# A nanobody against the helices of a DUF465 protein

The starting design was a nanobody that sat across a helical surface of its target, a DUF465 domain-containing protein from Desulfomicrobiaceae.

Target sequence: MSTPNANASASNPDTTIVHLEREIAAFEHEQAQLLSRIRELRDAEAADSTLSHAAEIFALQQEKLRLDTEILFRRNKIRLLQSQWA

Starting nanobody: QVQLQESGGGLVQPGGSLRLSCAASGTNFSRRLMGWYRQAPGKERELVASITSAGSTIYAESVEGRFTISRDNVKNTLYLQMNSLKPEDTAMYYCRDIIYDSWGQGTQVTVSS

Predicted complex (target, then binder):
Amino acid sequence: MSTPNANASASNPDTTIVHLEREIAAFEHEQAQLLSRIRELRDAEAADSTLSHAAEIFALQQEKLRLDTEILFRRNKIRLLQSQWA
Amino acid sequence: QVQLQESGGGLVQPGGSLRLSCAASGTNFSRRLMGWYRQAPGKERELVASITSAGSTIYAESVEGRFTISRDNVKNTLYLQMNSLKPEDTAMYYCRDIIYDSWGQGTQVTVSS
């Protein structure tokens, strides 16, 4: 029994890996923006000792940890897929 | 094991251009998510650009329109074409295999008159 090729619905390790790479790249970019914002806030505190951005910095650090987890999970998935099909 | 070696850095005047290269040794270069990062003195290392195995690219906002990341899977080489260079681009530039977290030694880019 043969069926028409359904490229959009078919899955293979290379297509899955490319999708995961795009997600990692997007998370890395978002993380860079978070780190830049933290630097701005710390610079503002250093310039004016009466300012505190501790709550915002903490929230950004928690978001960075979430992104770390998302990136790590996808790295591990790619590493597994590449080792299984090498 | 992937090993990465950057080259092509140097001293250039503002408005000038440089092309960085990253030679990769090892297997499966064509299947790797690669990136360029830079670190200026006293600052943290930051993402400049990334390119997927399929060729999709993402750029830092500070370099978009001026820098172009590319790859040559036959030569196992990653490139960064840097145009319209500014003093703010002065940094050590690093090549990275983002999945396996492997880094090169870096190549210095200095933009000064």

Numbering is sequential along each chain, not by an antibody scheme, and residues are the binder's unless labeled as the target's. Every structure and every effect on binding here came from computation, not experiment.

In CDR1, L33 lay against target E21 and I24, and R31 paired with target D14. In CDR2, S53 hydrogen-bonded to target E21. Framework Y37 and CDR3 R96 both engaged target E28, while CDR3 residues 98 to 100 followed the target helix from R75 to Q82.

## The loops around target E21 and R79

The first candidate carried T52R, replacing a CDR2 threonine that rested on target E21 and R22. In the model, it appeared to impair binding severely. No reliable pose emerged, suggesting that arginine was too long for the site, despite the nearby glutamate.

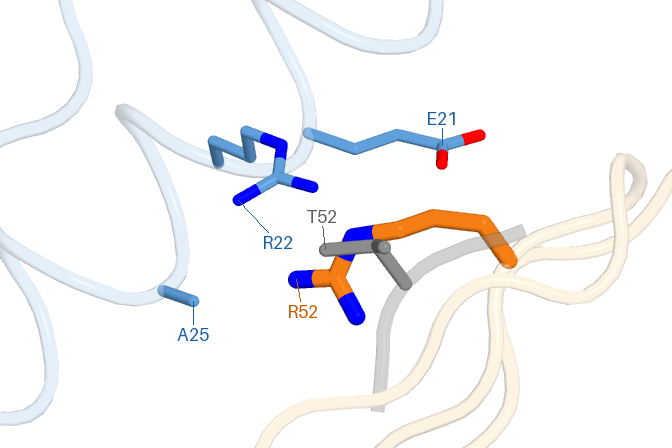
T52R beside target E21, R22 and A25, with the old side chain gray, the new one orange and target residues blue. Only one of the repeated predictions is pictured each time, with dashes for its possible hydrogen bonds; some don't hold up in repeat predictions, and the text doesn't count them.

The next candidate combined T52K at that site with I99Y in CDR3, where isoleucine had touched target I78. With both present, the predicted hold loosened greatly. The binder could not be placed with confidence, and either larger side chain may have crowded the interface.

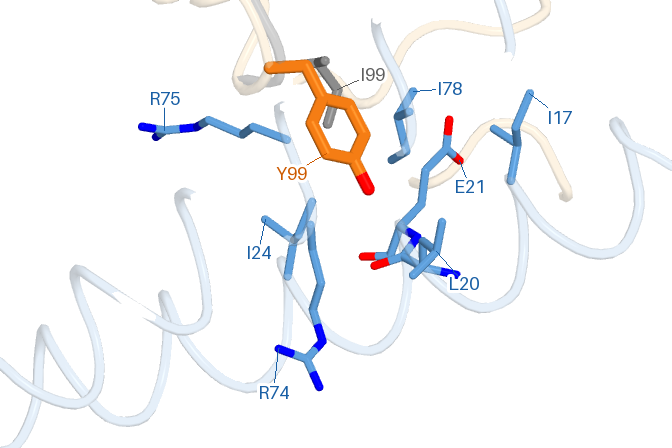
I99Y overlaid on the earlier pose, near target I24, R75 and I78.

L33F, I98T and Y100W came together. L33 had contacted target E21 and I24, I98 target E28 and R75, and Y100 target R79 and Q82. Predicted affinity rose, making this the best design so far. F33 additionally reached target A25, T98 kept the backbone hydrogen bond to target R75 but no longer covered target E28, and W100 preserved tyrosine's contacts. T52 lost its packing against target R22. Fuller packing at 33 or less hydrophobic bulk beside a carboxylate may have helped, but no substitution was isolated.

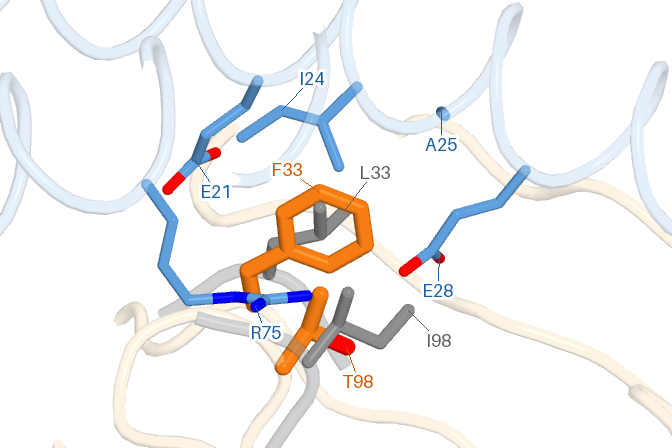
L33F and I98T with target E21, I24, A25, E28 and R75.

S56T and D101S changed a CDR2 serine, by now without a stable partner, and a CDR3 aspartate that grazed target R79. The model expected binding to hold about level, and neither was kept. T56 stayed free and S101 only brushed target R75 and R79, consistent with peripheral roles, although framework L47 gained contact with target E28.

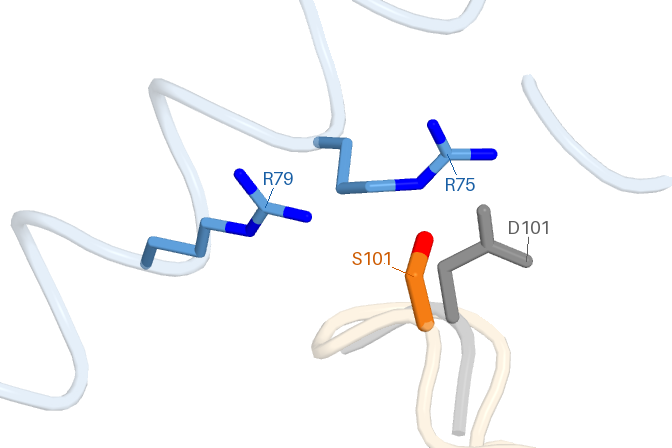
D101S near target R75 and R79.

## CDR2 and its neighbors along target V18 to H29

A54M, S56P and Y59V all fell in CDR2, where A54 touched target V18, S56 was free and Y59 skimmed target H29. As modeled, they appeared to impair binding. M54 still met target V18, but P56 and V59 had no lasting partners, and I58 lost target H29. Proline or valine may have altered the loop's shape.

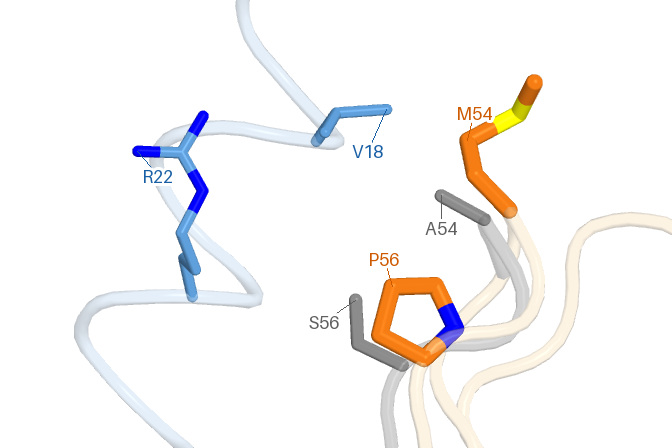
A54M and S56P near target V18 and R22.

F33E and S53T replaced the ring covering target E21, I24 and A25 and the serine bonded to target E21. With this pair, the computed grip loosened sharply. No dependable pose remained. A carboxylate facing target E21 was a plausible cause, though threonine's extra methyl could also have interfered.

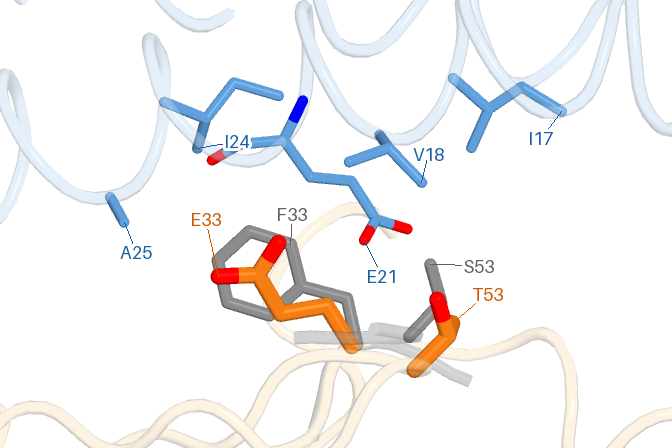
F33E and S53T overlaid on the earlier pose, near target E21, I24 and A25.

F33L, S56N and T98D altered the same ring, the free serine and the threonine whose backbone bonded to target R75. Predicted affinity fell far below that of the best design so far. The binder moved elsewhere, with L33 on target Q61 and K64, N56 bonded to target Q62, and D98 paired with target K64 but close to target D68. Repulsion between D98 and target E28 may have disfavored the original site.

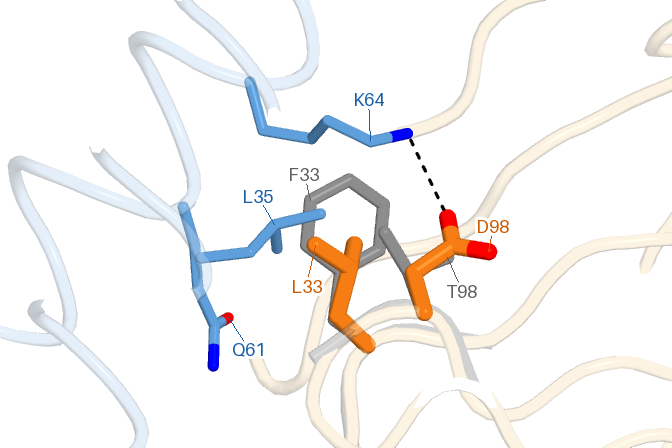
F33L and T98D with target L35, Q61 and K64, the earlier binder overlaid on this candidate's pose.

S50T and Y59H changed two CDR2 residues, the first lacking a regular contact and the second just reaching target H29. The model expected binding to rise, and both were carried forward. T50 lightly touched target A25 and E28, and the H59 backbone hydrogen-bonded to target H29. L47 also settled against target E28 and A32, and R31 against target W85. Together, the pair seemed to seat the binder more closely.

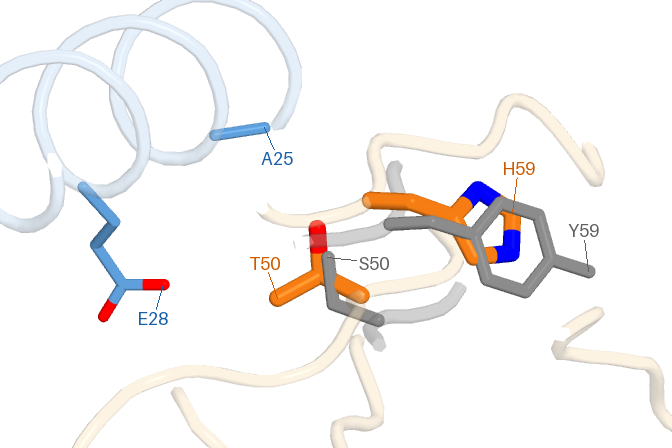
S50T and Y59H with target A25 and E28.

## CDR3 at target R75, and the opposite edge

T98Y alone replaced the threonine held by its backbone to target R75. In the model, it appeared to weaken binding greatly. Y98 kept that bond, pressed against target I24, E28, I71 and R75, and hydrogen-bonded to target E28. However, Y37 lost its bond to target E28, and H59 its bond to target H29. The ring probably gained its contacts by displacing more useful ones.

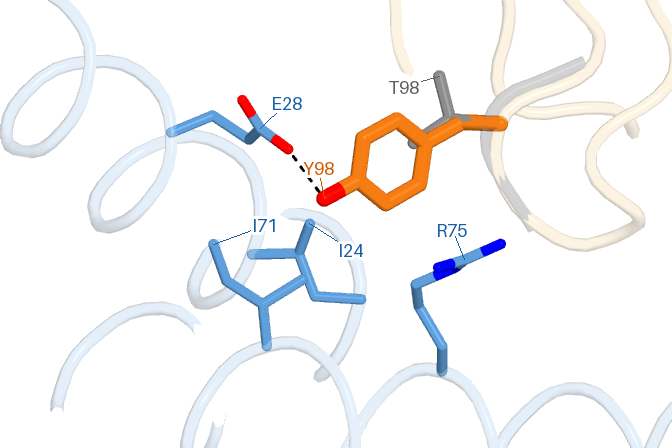
T98Y among target I24, E28, I71 and R75.

T52H, S56K and T98G changed residues that respectively rested on target E21, brushed target R22 and bonded to target R75. With all three, the predicted hold slackened drastically, and the pose became uncertain. Crowding at 52, lysine near an arginine, or a more flexible CDR3 could each have contributed.

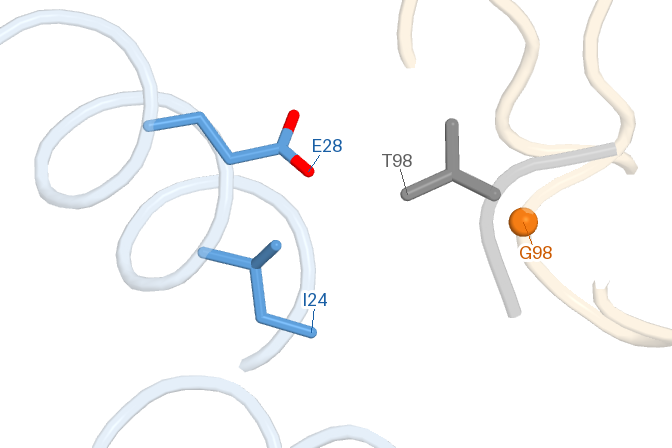
T98G overlaid on the earlier pose, near target I24 and E28.

I99L modified a residue that leaned on target I78 and made backbone bonds to target R75 and R79. Computed affinity fell steeply, with no trustworthy pose to explain why. Since leucine and isoleucine are isomers, the position of the branch presumably mattered.

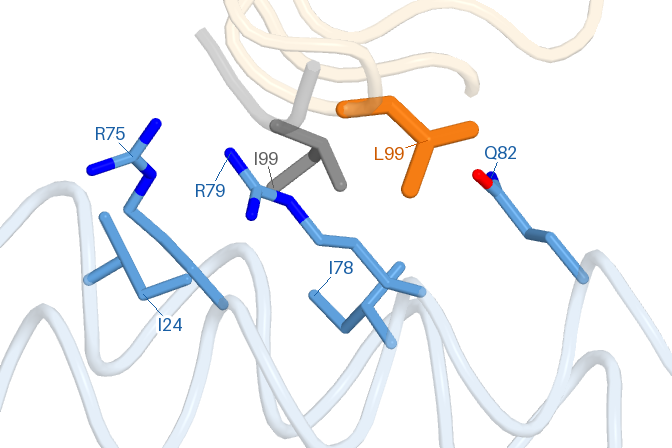
I99L overlaid on the earlier pose, near target R75, I78 and R79.

R31N, T52D and D101Q replaced side chains that touched target W85, touched target E21 and formed a salt bridge with target R75, respectively. The model expected binding to fall sharply and found no convincing placement. Aspartate beside target E21 and removal of the salt bridge were both plausible costs.

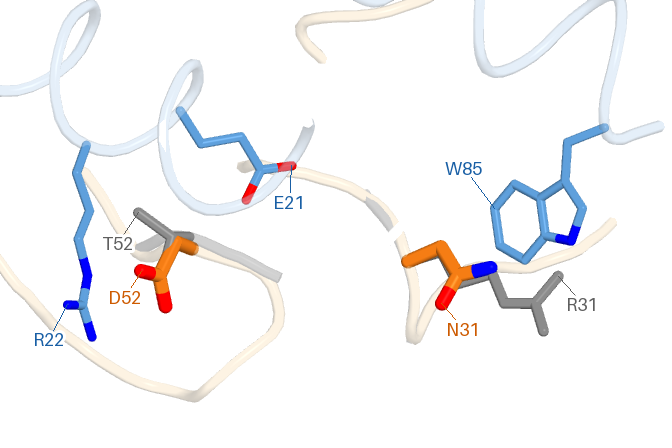
T52D and R31N overlaid on the earlier pose, near target E21, R22 and W85.

## The packing sites at target I24 and I78

F33P and W100Y exchanged the rings lying over target E21, I24 and A25 and over target R79. As modeled, they appeared to damage binding badly, leaving the pose unresolved. Tyrosine had been accommodated at 100 in the starting design, so the short, backbone-constraining proline was the likelier cause.

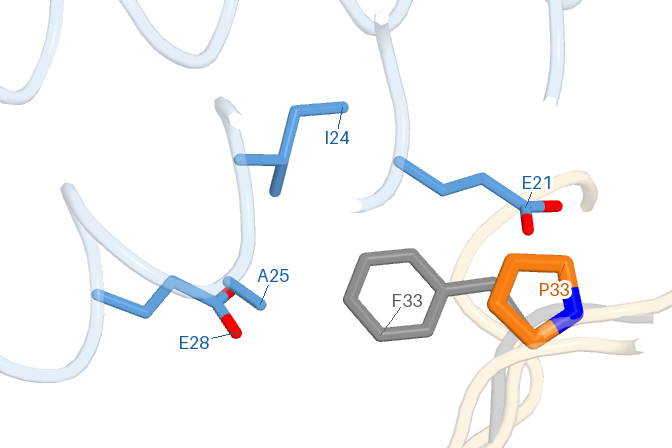
F33P overlaid on the earlier pose, near target E21, I24 and A25.

F33M alone replaced the ring on target E21, I24 and A25. With methionine present, the predicted hold tightened, giving a new best design so far. M33 covered the same residues, and T50 now sat firmly on target A25. A flexible hydrophobic chain may have fitted the helix better than a rigid ring.

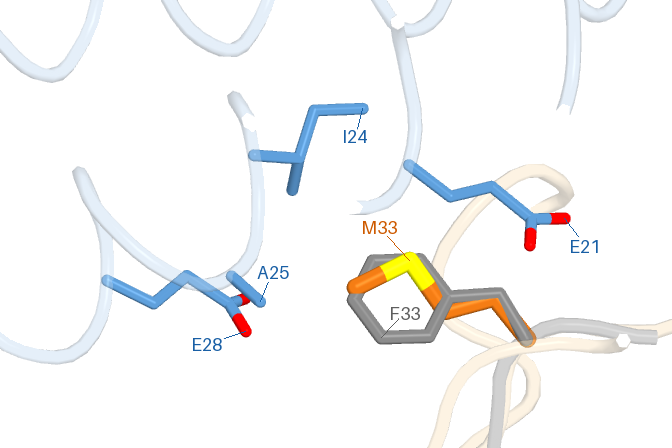
F33M with target E21, I24, A25 and E28.

M33I and S53R changed that methionine and the serine whose backbone and hydroxyl bonded to target E21. Predicted affinity dropped heavily, and no pose was credible. Arginine may have disrupted the short-range bonds, or branched isoleucine may have fitted poorly.

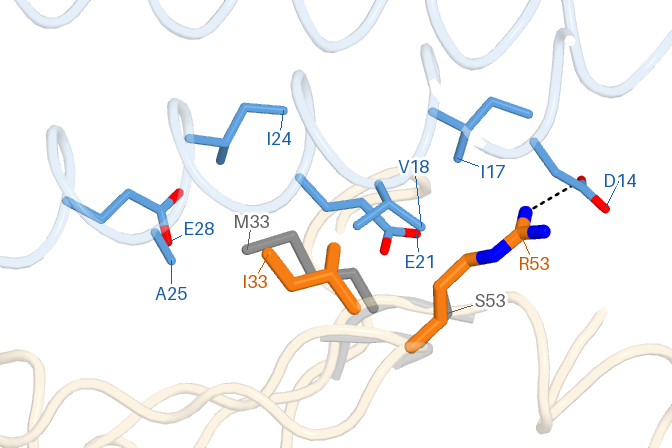
S53R and M33I near target V18, E21, I24 and A25.

R31S and T52H replaced an arginine that only skirted target D14, E21, Q82 and W85, and the threonine against target E21 and R22. The model expected a large fall in binding and gave no secure pose. Every candidate altering T52 had fared similarly, pointing to the histidine without isolating it.

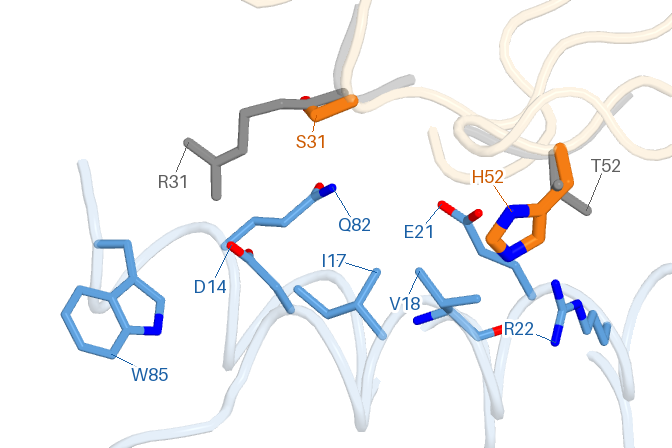
T52H and R31S overlaid on the earlier pose, near target D14, E21, R22 and W85.

I99E and W100E put acids in place of the side chains lying on target I78 and R79. In the model, they appeared to reduce binding. The binder shifted, with E99 touching target I38 and pairing with target R42, while E100 found no stable partner. Charge apparently could not replace nonpolar packing, even near the target's arginines.

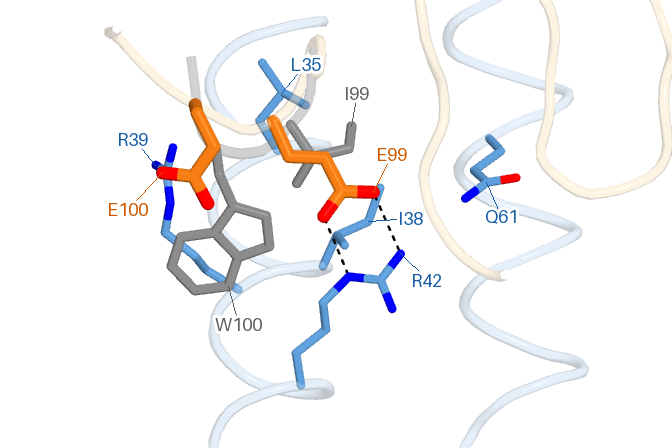
I99E and W100E with target I38, R39 and R42, the earlier binder overlaid on this candidate's pose.

## The whole interface

The best design overall carried L33M, S50T, Y59H, I98T and Y100W. Its interface was modeled with confidence, and its predicted binding was far better than the starting design's.

Final nanobody: QVQLQESGGGLVQPGGSLRLSCAASGTNFSRRMMGWYRQAPGKERELVATITSAGSTIHAESVEGRFTISRDNVKNTLYLQMNSLKPEDTAMYYCRDTIWDSWGQGTQVTVSS

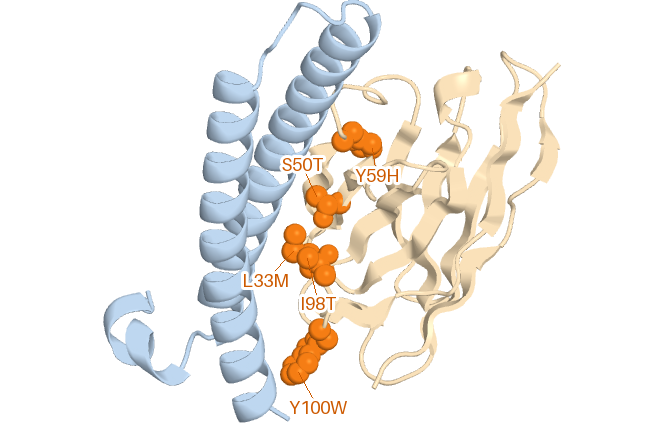
The final complex, with the target pale blue, the binder pale orange and side chains differing from the start as orange spheres.

On the target helix spanning E21 to H29, the predictions favored a hydrophobic residue at binder position 33, with methionine preferred to phenylalanine, and small T52 and S53 against target E21. T50 and H59 were favored as a pair, while Y37 and R96 supplied polar partners for target E28.

Along target R75 to Q82, they favored compact threonine at 98, isoleucine specifically at 99 and an aromatic ring at 100, with D101 pairing with target R75. They argued against bulk at 52 or 98 and, less certainly because those substitutions came in groups, against proline at 33 or acids at 33, 52 and 98 to 100.